# Side-chain swaps in a nanobody designed against a molybdopterin synthase subunit

The target was a bacterial molybdopterin synthase sulfur carrier subunit.

Target sequence: MKIKVKYFLNFKKISGHSKEELFFKNEEVNVQDVFKVLNNKYQIEYKKVVSTGIVMVNNRSINQLKKENTILKDGDELIILPMISGG

Starting nanobody, numbered sequentially like the target: QVQLVESGGGLAKPGGSLRLSCVATGTISSDTLMGWYRQAPGKDRELVAEILSSGETDYADSVKGRFTISRDDAKNAVYLQMSDLKSEDTAVYYCNILVFHRSGGDLTLDEYWGQGTRVTVSS

Modelled complex:
């Protein structure tokens, strides 16, 4: 299973990438599984990201899905952004 | 319908300058991430610069110190000031805007791309 990760702004510096493809052999992968890899590689912790930024799967925030338990499909895109504010 | 209109591309000599502009038509929120990407012939599209509604920016290493991104939310516009141009900067430049929609506790994302503006740097 291939999951795409896009990093913006400070997350690009932390990871060293603007985007990256992660490969999982598991038949079922959720957001928590992806963050386990990101934490292992870059010390990007799920709790810190959601407290200071936004996590999206494709075009929807995980807060309106199942958060860390959101199930991913092959080719899905996980987006990590700093907090976006109007104006 | 949101449409992005780029302008300001053209021919420049090495060491020269160009200013790209991108204006969104229609109504968009200021809750956006705006950016410029470029694609040289035979290469993948790559990020050049991006700017958040907070004013926070990021740049590709190859353009740091030479290019400056800015935005004007009153005009729904994003700009790229390119200075000290090099032949390696020759590409089609694309405007990209991510628009975040907040409704009833939901957050969704729309992504828009311009048709591109050509920049050629040659002696």
């Amino acid at each position: 299973m291939k999951i795409k990760v896009k990093y913006f702004l400070n997350f690009k510096k932390i990871s060293g990438h603007s985007k990256e493809e992660l490969f999982f052999k598991n038949e079922e992968v959720n957001v928590q599984d992806v963050f386990k890899v990101l934490n292992n590689k870059y010390q990007i912790e799920y709790k810190k990201v959601v407290s200071t930024g936004i996590v999206m799967v494709n075009n929807r925030s995980i807060n309106q899905l199942k958060k860390e338990n959101t199930i991913l499909k092959d080719g899905d895109e996980l987006i990590i952004l700093p907090m976006i504010s109007g104006g | 319908q949101v449409q992005l209109v780029e302008s300001g591309g053209g021919l420049a000599k090495p060491g020269g300058s160009l200013r790209l502009s991108c204006v969104a038509t229609g109504t968009i929120s200021s809750d956006t991430l705006m950016g410029w990407y470029r694609q040289a012939p035979g290469k993948d599209r790559e990020l050049v610069a991006e700017i958040l509604s907070s004013g926070e920016t990021d740049y590709a290493d190859s353009v740091k110190g030479r290019f400056t991104i800015s935005r004007d939310d009153a005009k729904n516009a994003v700009y790229l000031q390119m200075s000290d141009l090099k032949s390696e900067d020759t590409a089609v430049y694309y405007c990209n805007i991510l628009v975040f929609h907040r409704s009833g506790g939901d957050l969704t994302l729309d992504e828009y791309w311009g048709q591109g503006t050509r920049v050629t740097v040659s002696s």

All structures and binding outcomes below are computational estimates, and none was measured.

## D58L

The first candidate carried D58L in CDR2, where the aspartate had rested against target L9 and formed a salt bridge with target K12. With this swap, the binder was predicted to rank far above the starting design. L58 lay against target L9, K12 and K13, while K12 gained a hydrogen bond from binder Y37 and contact with binder E50. Leucine probably suited the nonpolar surface of L9 and the lysine stems. This candidate became the parent, the design on which further swaps were made.

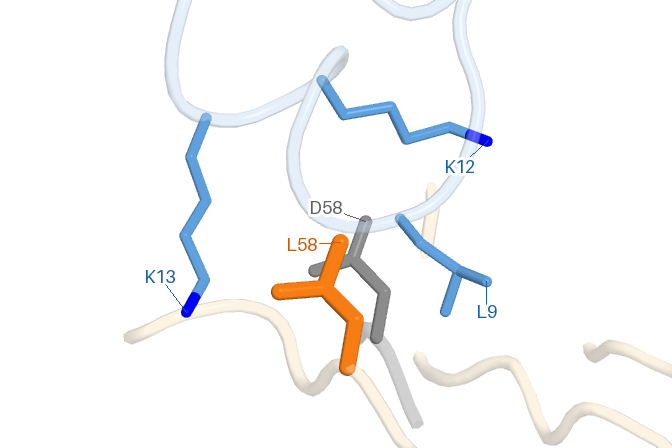
D58L near target L9, K12 and K13, with the old side chain gray, the new one orange and target residues blue. Dashes in these pictures mark polar contacts in a single prediction; the description keeps to bonds found in a majority of the models.

## F100M

Binder F100, in CDR3, had sat against target M56, L81 and I84. In the F100M variant, predicted recognition of the target was poorer than in the parent. Methionine kept L81 and I84 but lost M56, and binder E56 left target L9. A flexible chain probably covered this hydrophobic patch less fully than the ring, and F100 was retained.

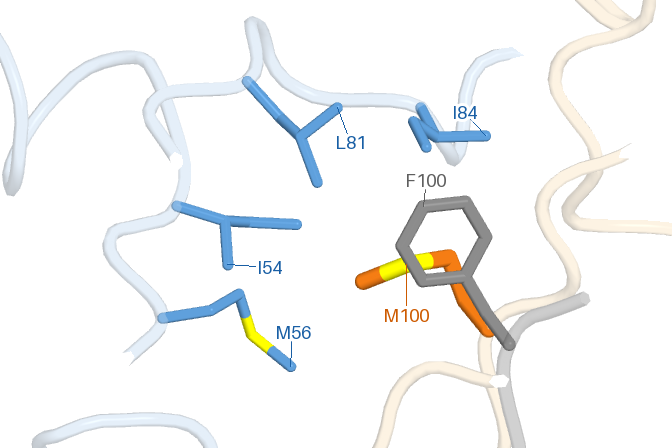
F100M with target I54, M56, L81 and I84.

## L98F

L98F enlarged a CDR3 residue that touched target F8. Computed affinity following the swap turned out lower, so leucine stayed. The new ring still met F8 and found no other partner. The contacts did not explain the decline, although the space may have been tight for a ring.

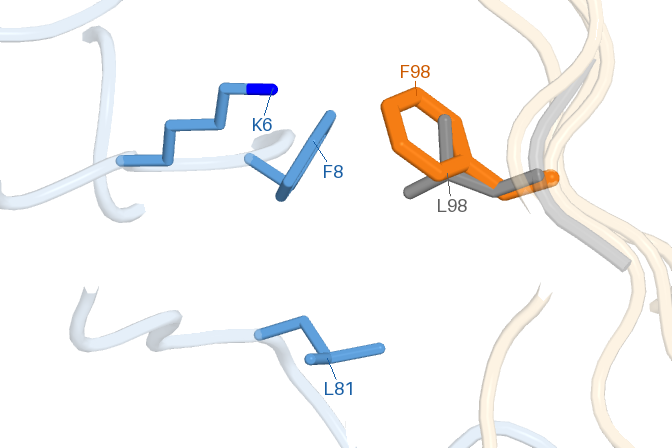
L98F with target K6, F8 and L81.

## L109M

Binder L109, in CDR3, had contacted target M56 and made a backbone-to-backbone hydrogen bond with target N59. For L109M, the model expected binding to rise. Methionine preserved these interactions and also reached target I79, probably because its longer, unbranched chain could extend across the hydrophobic strand surface. The swap was carried forward.

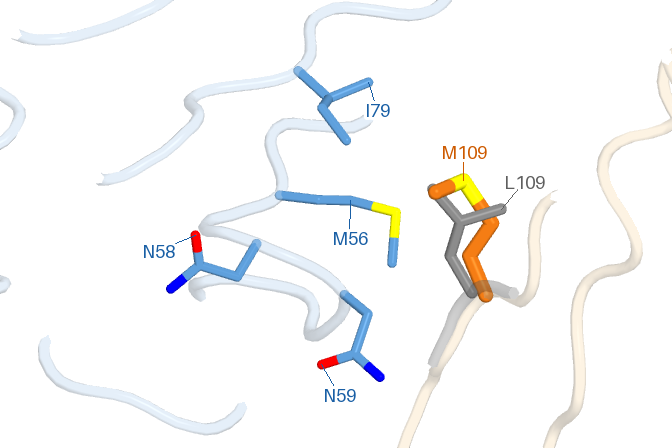
L109M with target M56, N58, N59 and I79.

## E56G

E56G removed a CDR2 side chain that had leaned on target L9. With glycine there, the binder likely ranked below the parent, and the swap was dropped. G56 made no lasting contact with the target. Lost cover over L9, or a looser loop, could account for the predicted decline.

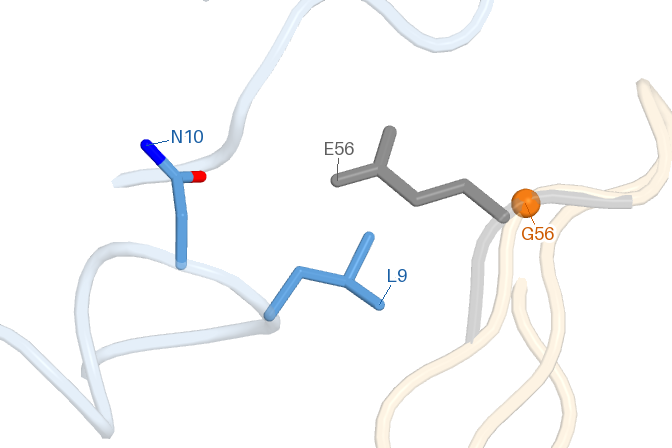
E56G with target L9 and N10.

## L33I and L98D

Binder L33, in CDR1, had touched target F8 and L9, and binder L98 had touched F8. In the L33I and L98D variant, modelled recognition was far poorer than in the parent. Both new residues met F8, but I33 and binder E56 no longer reached L9. A carboxylate against an aromatic ring was a plausible cost, though the swaps were not separated. Neither was kept.

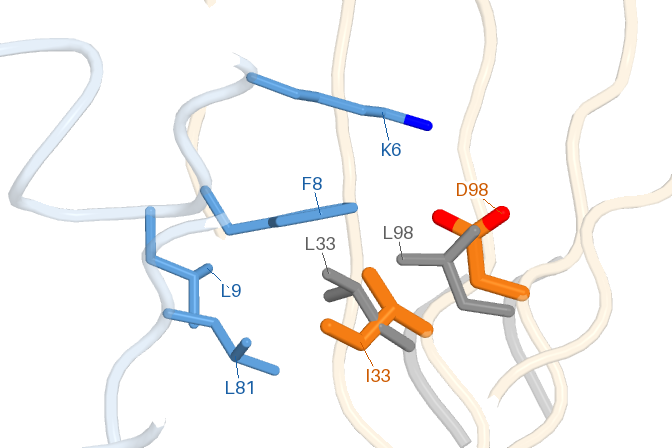
L33I and L98D with target K6, F8, L9 and L81.

## L33A and D106E

L33A shortened the leucine on target F8 and L9. D106E lengthened a CDR3 residue that formed a salt bridge with target R60 and touched target Q64. Predicted affinity following these swaps was much lower, and no reliable bound arrangement emerged. Since glutamate preserved the charge, the missing hydrophobic bulk at position 33 was the likelier, though unproven, cause. The parent stood.

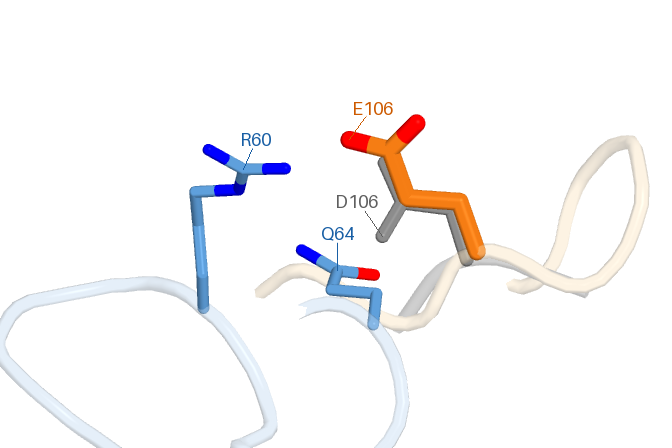
D106E with target R60 and Q64.

## D31E and S54T

Binder D31, in CDR1, had only grazed target I84 and S85, and binder S54, in CDR2, had grazed S85. For D31E with S54T, the model expected binding to rise. E31 settled against I84 and T54 against S85. Binder S53 also gained a hydrogen bond to the I84 backbone, and binder L107 reached I84. The slightly larger side chains may together have closed gaps along the target's C-terminal tail. Both entered the parent.

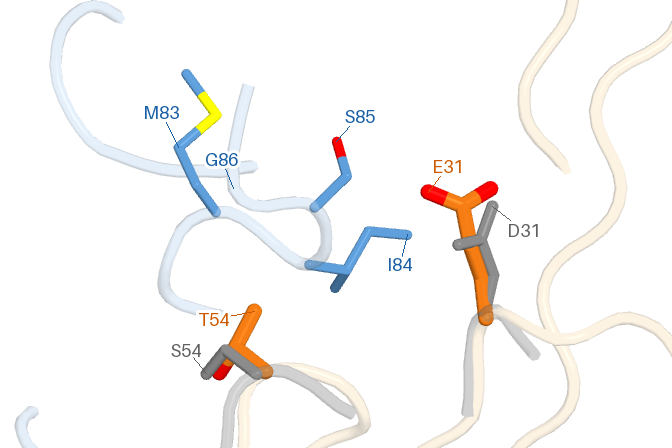
D31E and S54T with target M83, I84, S85 and G86.

## L58D and D106G

L58D restored aspartate where leucine had covered target L9 and K12, and D106G removed the side chain engaging target R60 and Q64. With both swaps, the binder likely ranked below the parent, which was retained. D58 touched L9, K12 and K13 and regained its K12 salt bridge, while G106 only brushed Q64. Binder L33 lost L9, binder Y37 lost its bond to K12, and binder E50 packed less against K12. This fitted the earlier preference for L58, although D106G may have contributed.

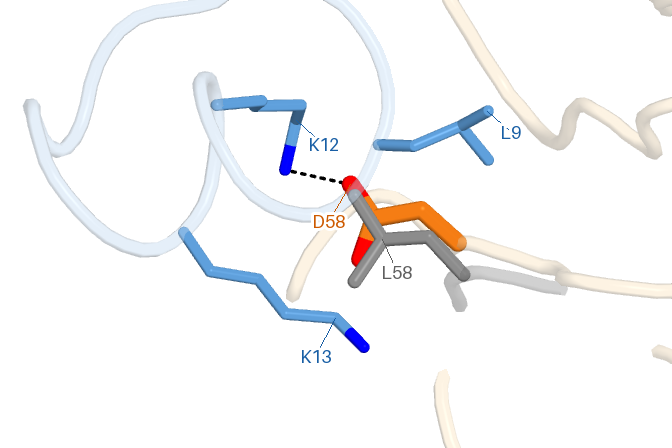
L58D with target L9, K12 and K13.

## L33E and T108V

L33E put a charge where leucine had met target F8 and L9. T108V altered a CDR3 residue in marginal contact with target M56, N59 and R60. In this variant, predicted recognition was far poorer, and the model could not place the binder with confidence. Burying glutamate against hydrophobic residues was the more obvious liability, but it was not tested alone. Both swaps were discarded.

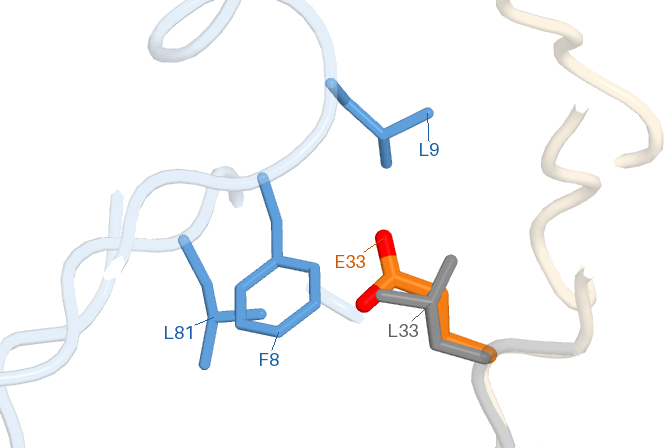
L33E, overlaid on the parent's pose, with target F8, L9 and L81.

## F100K

F100K replaced the binder's ring on target M56, L81 and I84 with lysine. Computed affinity following the swap turned out far lower, with no dependable docking geometry, and F100 stayed. Together with F100M, this suggested that the patch favored a broad nonpolar group and tolerated a charged chain especially badly.

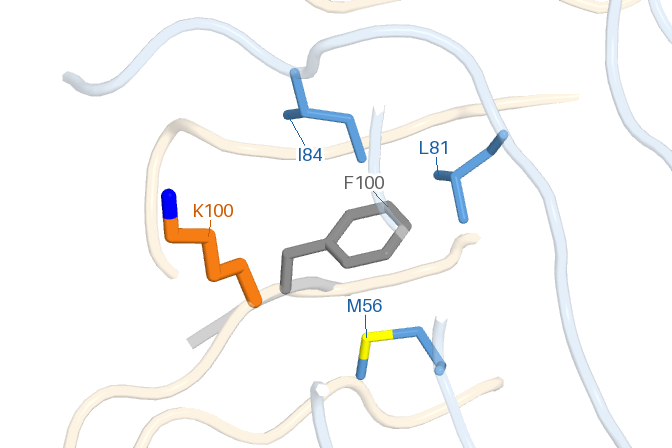
F100K with target M56, L81 and I84.

## T32N and S53D

Binder T32, in CDR1, had no persistent target contact, while binder S53, in CDR2, hydrogen bonded to the backbone of target I84. For T32N with S53D, the model expected binding to rise. N32 remained unengaged, but D53 lay against target I84 and S85 and hydrogen bonded to the S85 backbone and side chain. Binder E31 gained a bond to the target G86 backbone, binder T54 reached I84, and binder L52 moved from target L9 and I84 to P82. The carboxylate probably helped anchor the tail, though an indirect effect of N32 remained possible. Both were carried forward.

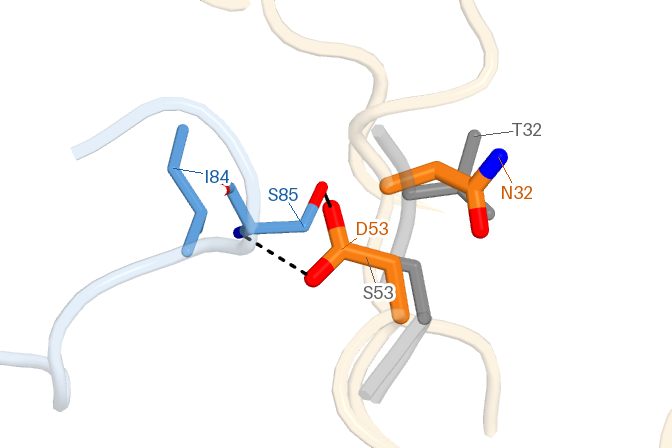
S53D and T32N with target I84 and S85.

## L52F and D53G

Binder L52 had touched target P82, and binder D53 had held target I84 and S85. With L52F and D53G, the binder was predicted to rank far below the parent. F52 met target L9, M83 and I84, but G53 had no stable contact. Binder E31 and R102 lost their bonds to target G86, and binder T54 left S85. The ring's new contacts apparently did not offset a loosened hold on the tail, and neither swap was adopted.

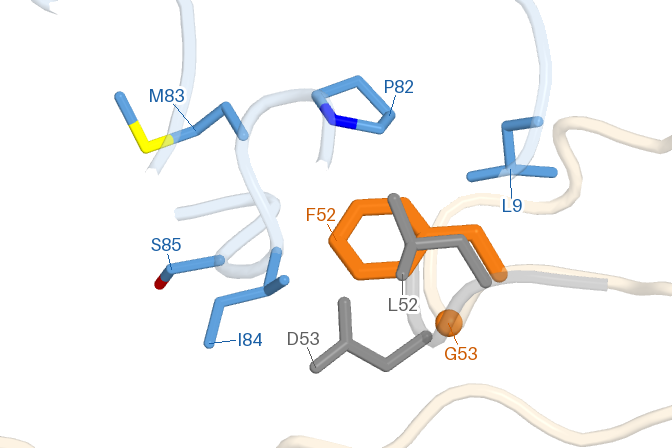
L52F and D53G with target L9, P82, M83, I84 and S85.

## E50H and L52W

Binder E50, in CDR2, had hydrogen bonded to the target L9 backbone, rested on L9 and K12, and formed a salt bridge with K12. Binder L52 had touched target P82. In the E50H and L52W variant, modelled recognition was far poorer, and the binding mode was uncertain. Loss of the carboxylate, crowding by tryptophan, or both could have been responsible. The parent was unchanged.

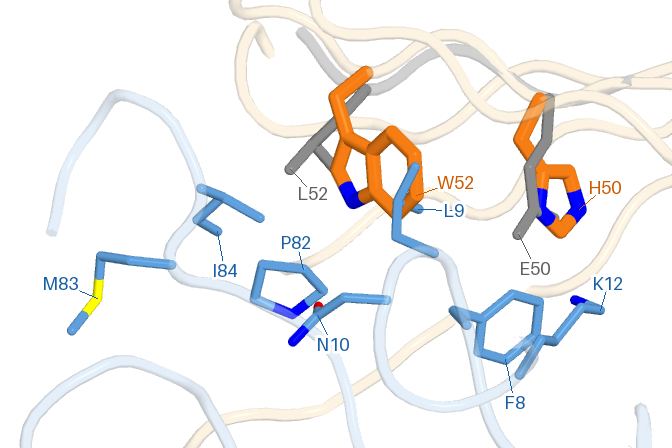
L52W and E50H, overlaid on the parent's pose, with target F8, L9, N10, K12, P82, M83 and I84.

## L58D and M109L

L58D and M109L reverted the binder residues lying on target L9 and K12 and on target M56 and I79, respectively. Predicted affinity following the reversions was much lower, and both were rejected. D58 again paired with K12, but binder Y37 lost its bond to that lysine, binder E50 packed less against it, and binder L33 left L9. L109 kept M56 and the backbone bond to target N59 but lost I79. The result agreed with the separate gains from D58L and L109M.

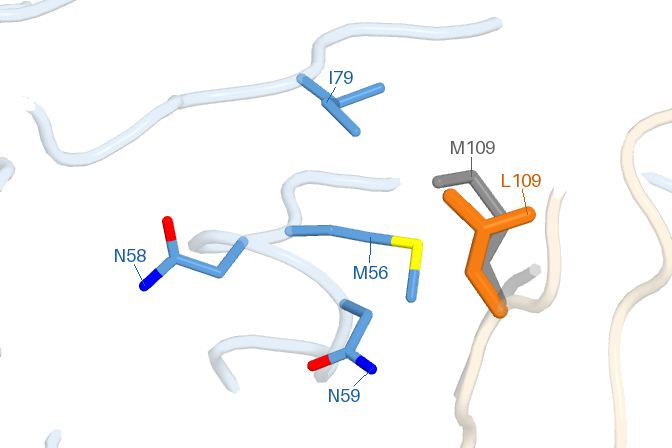
M109L with target M56, N58, N59 and I79.

## E50A

E50A alone removed the binder carboxylate that engaged the target L9 backbone and K12. For this swap, the model expected binding to fall sharply, and it offered no trustworthy complex. Alanine could supply neither the side-chain hydrogen bond nor the salt bridge, which suggested that E50 was a polar anchor and may also explain the E50H candidate. Glutamate was retained.

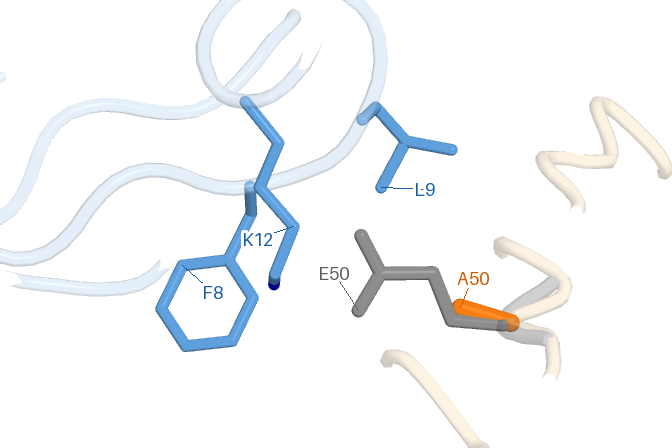
E50A, overlaid on the parent's pose, with target F8, L9 and K12.

## G105Y and D106N

In CDR3, the backbone of G105 had hydrogen bonded to target Q64, and D106 had touched Q64 and paired with target R60. With G105Y and D106N, the binder likely ranked alongside the parent, which stayed in place. Both new residues lay against Q64, but the hydrogen bond and salt bridge were gone. Either those interactions mattered little or the tyrosine's packing compensated for them.

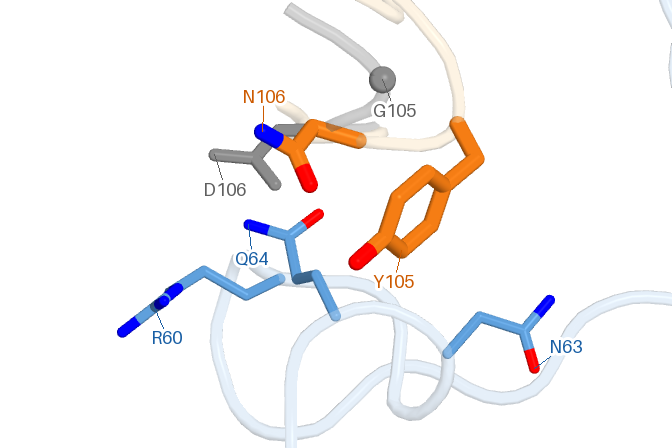
D106N and G105Y with target R60, N63 and Q64.

## R102L and D106Y

Binder R102, in CDR3, had touched target G86 and hydrogen bonded to the G86 and G87 backbone, while binder D106 engaged target R60 and Q64. In the R102L and D106Y variant, predicted recognition was far poorer, and neither swap was kept. L102 hardly reached G86, and Y106 retained only Q64. Binder E31, D53 and T54 also lost contacts along the tail. Because the preceding candidate had tolerated losing the R60 bridge, the missing arginine was the likelier cause, though the swaps were not separated.

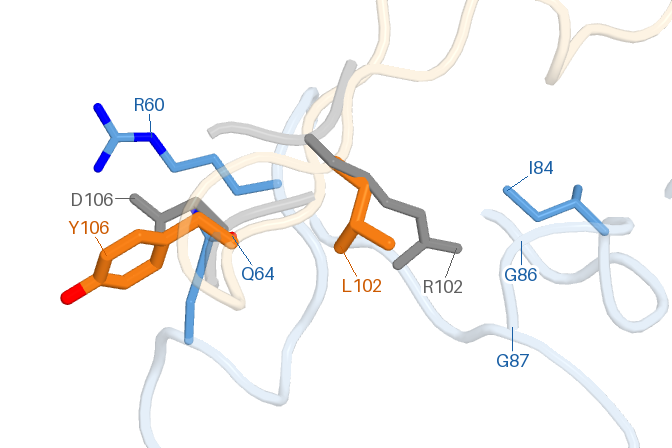
R102L and D106Y with target R60, Q64, I84, G86 and G87.

## Final design and target preferences

The best design was the candidate that added T32N and S53D to D58L, L109M, D31E and S54T. It was predicted to bind far better than the starting nanobody, with a confidently modelled interface.

Final sequence: QVQLVESGGGLAKPGGSLRLSCVATGTISSENLMGWYRQAPGKDRELVAEILDTGETLYADSVKGRFTISRDDAKNAVYLQMSDLKSEDTAVYYCNILVFHRSGGDLTMDEYWGQGTRVTVSS

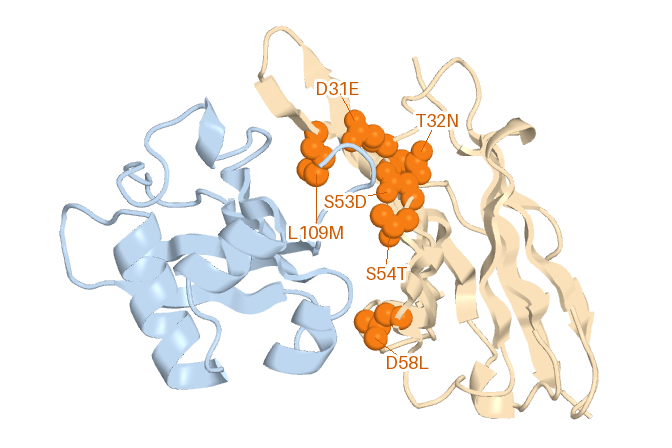
The final complex, with the target pale blue, the binder pale orange and side chains that differ from the start shown as orange spheres.

Around target F8, L9 and K12, the predictions favored leucine at binder positions 33, 58 and 98 and glutamate at 50 and 56. Target K12 appeared best served by binder E50 and Y37, with L58 alongside it. On the hydrophobic surface of target M56, I79, L81 and I84, they favored an aromatic ring at binder position 100 and methionine at 109. Binder L107 and M109 also made backbone hydrogen bonds with target S61 and N59.

Along the target's tail, from I84 to G87, the predictions favored hydrogen-bonding side chains at binder E31, D53 and R102, with T54 packed beside them, although these were only tested in paired swaps. Positions 105 and 106 appeared more tolerant.

The predictions argued against removing the E50 carboxylate, stripping the E56 side chain, restoring D58, enlarging L98 to phenylalanine, or replacing F100 with a flexible or charged chain. Less directly, they disfavored altering L33, placing a charge against target F8, putting large rings at binder position 52 and giving up hydrogen bonds to the target's tail.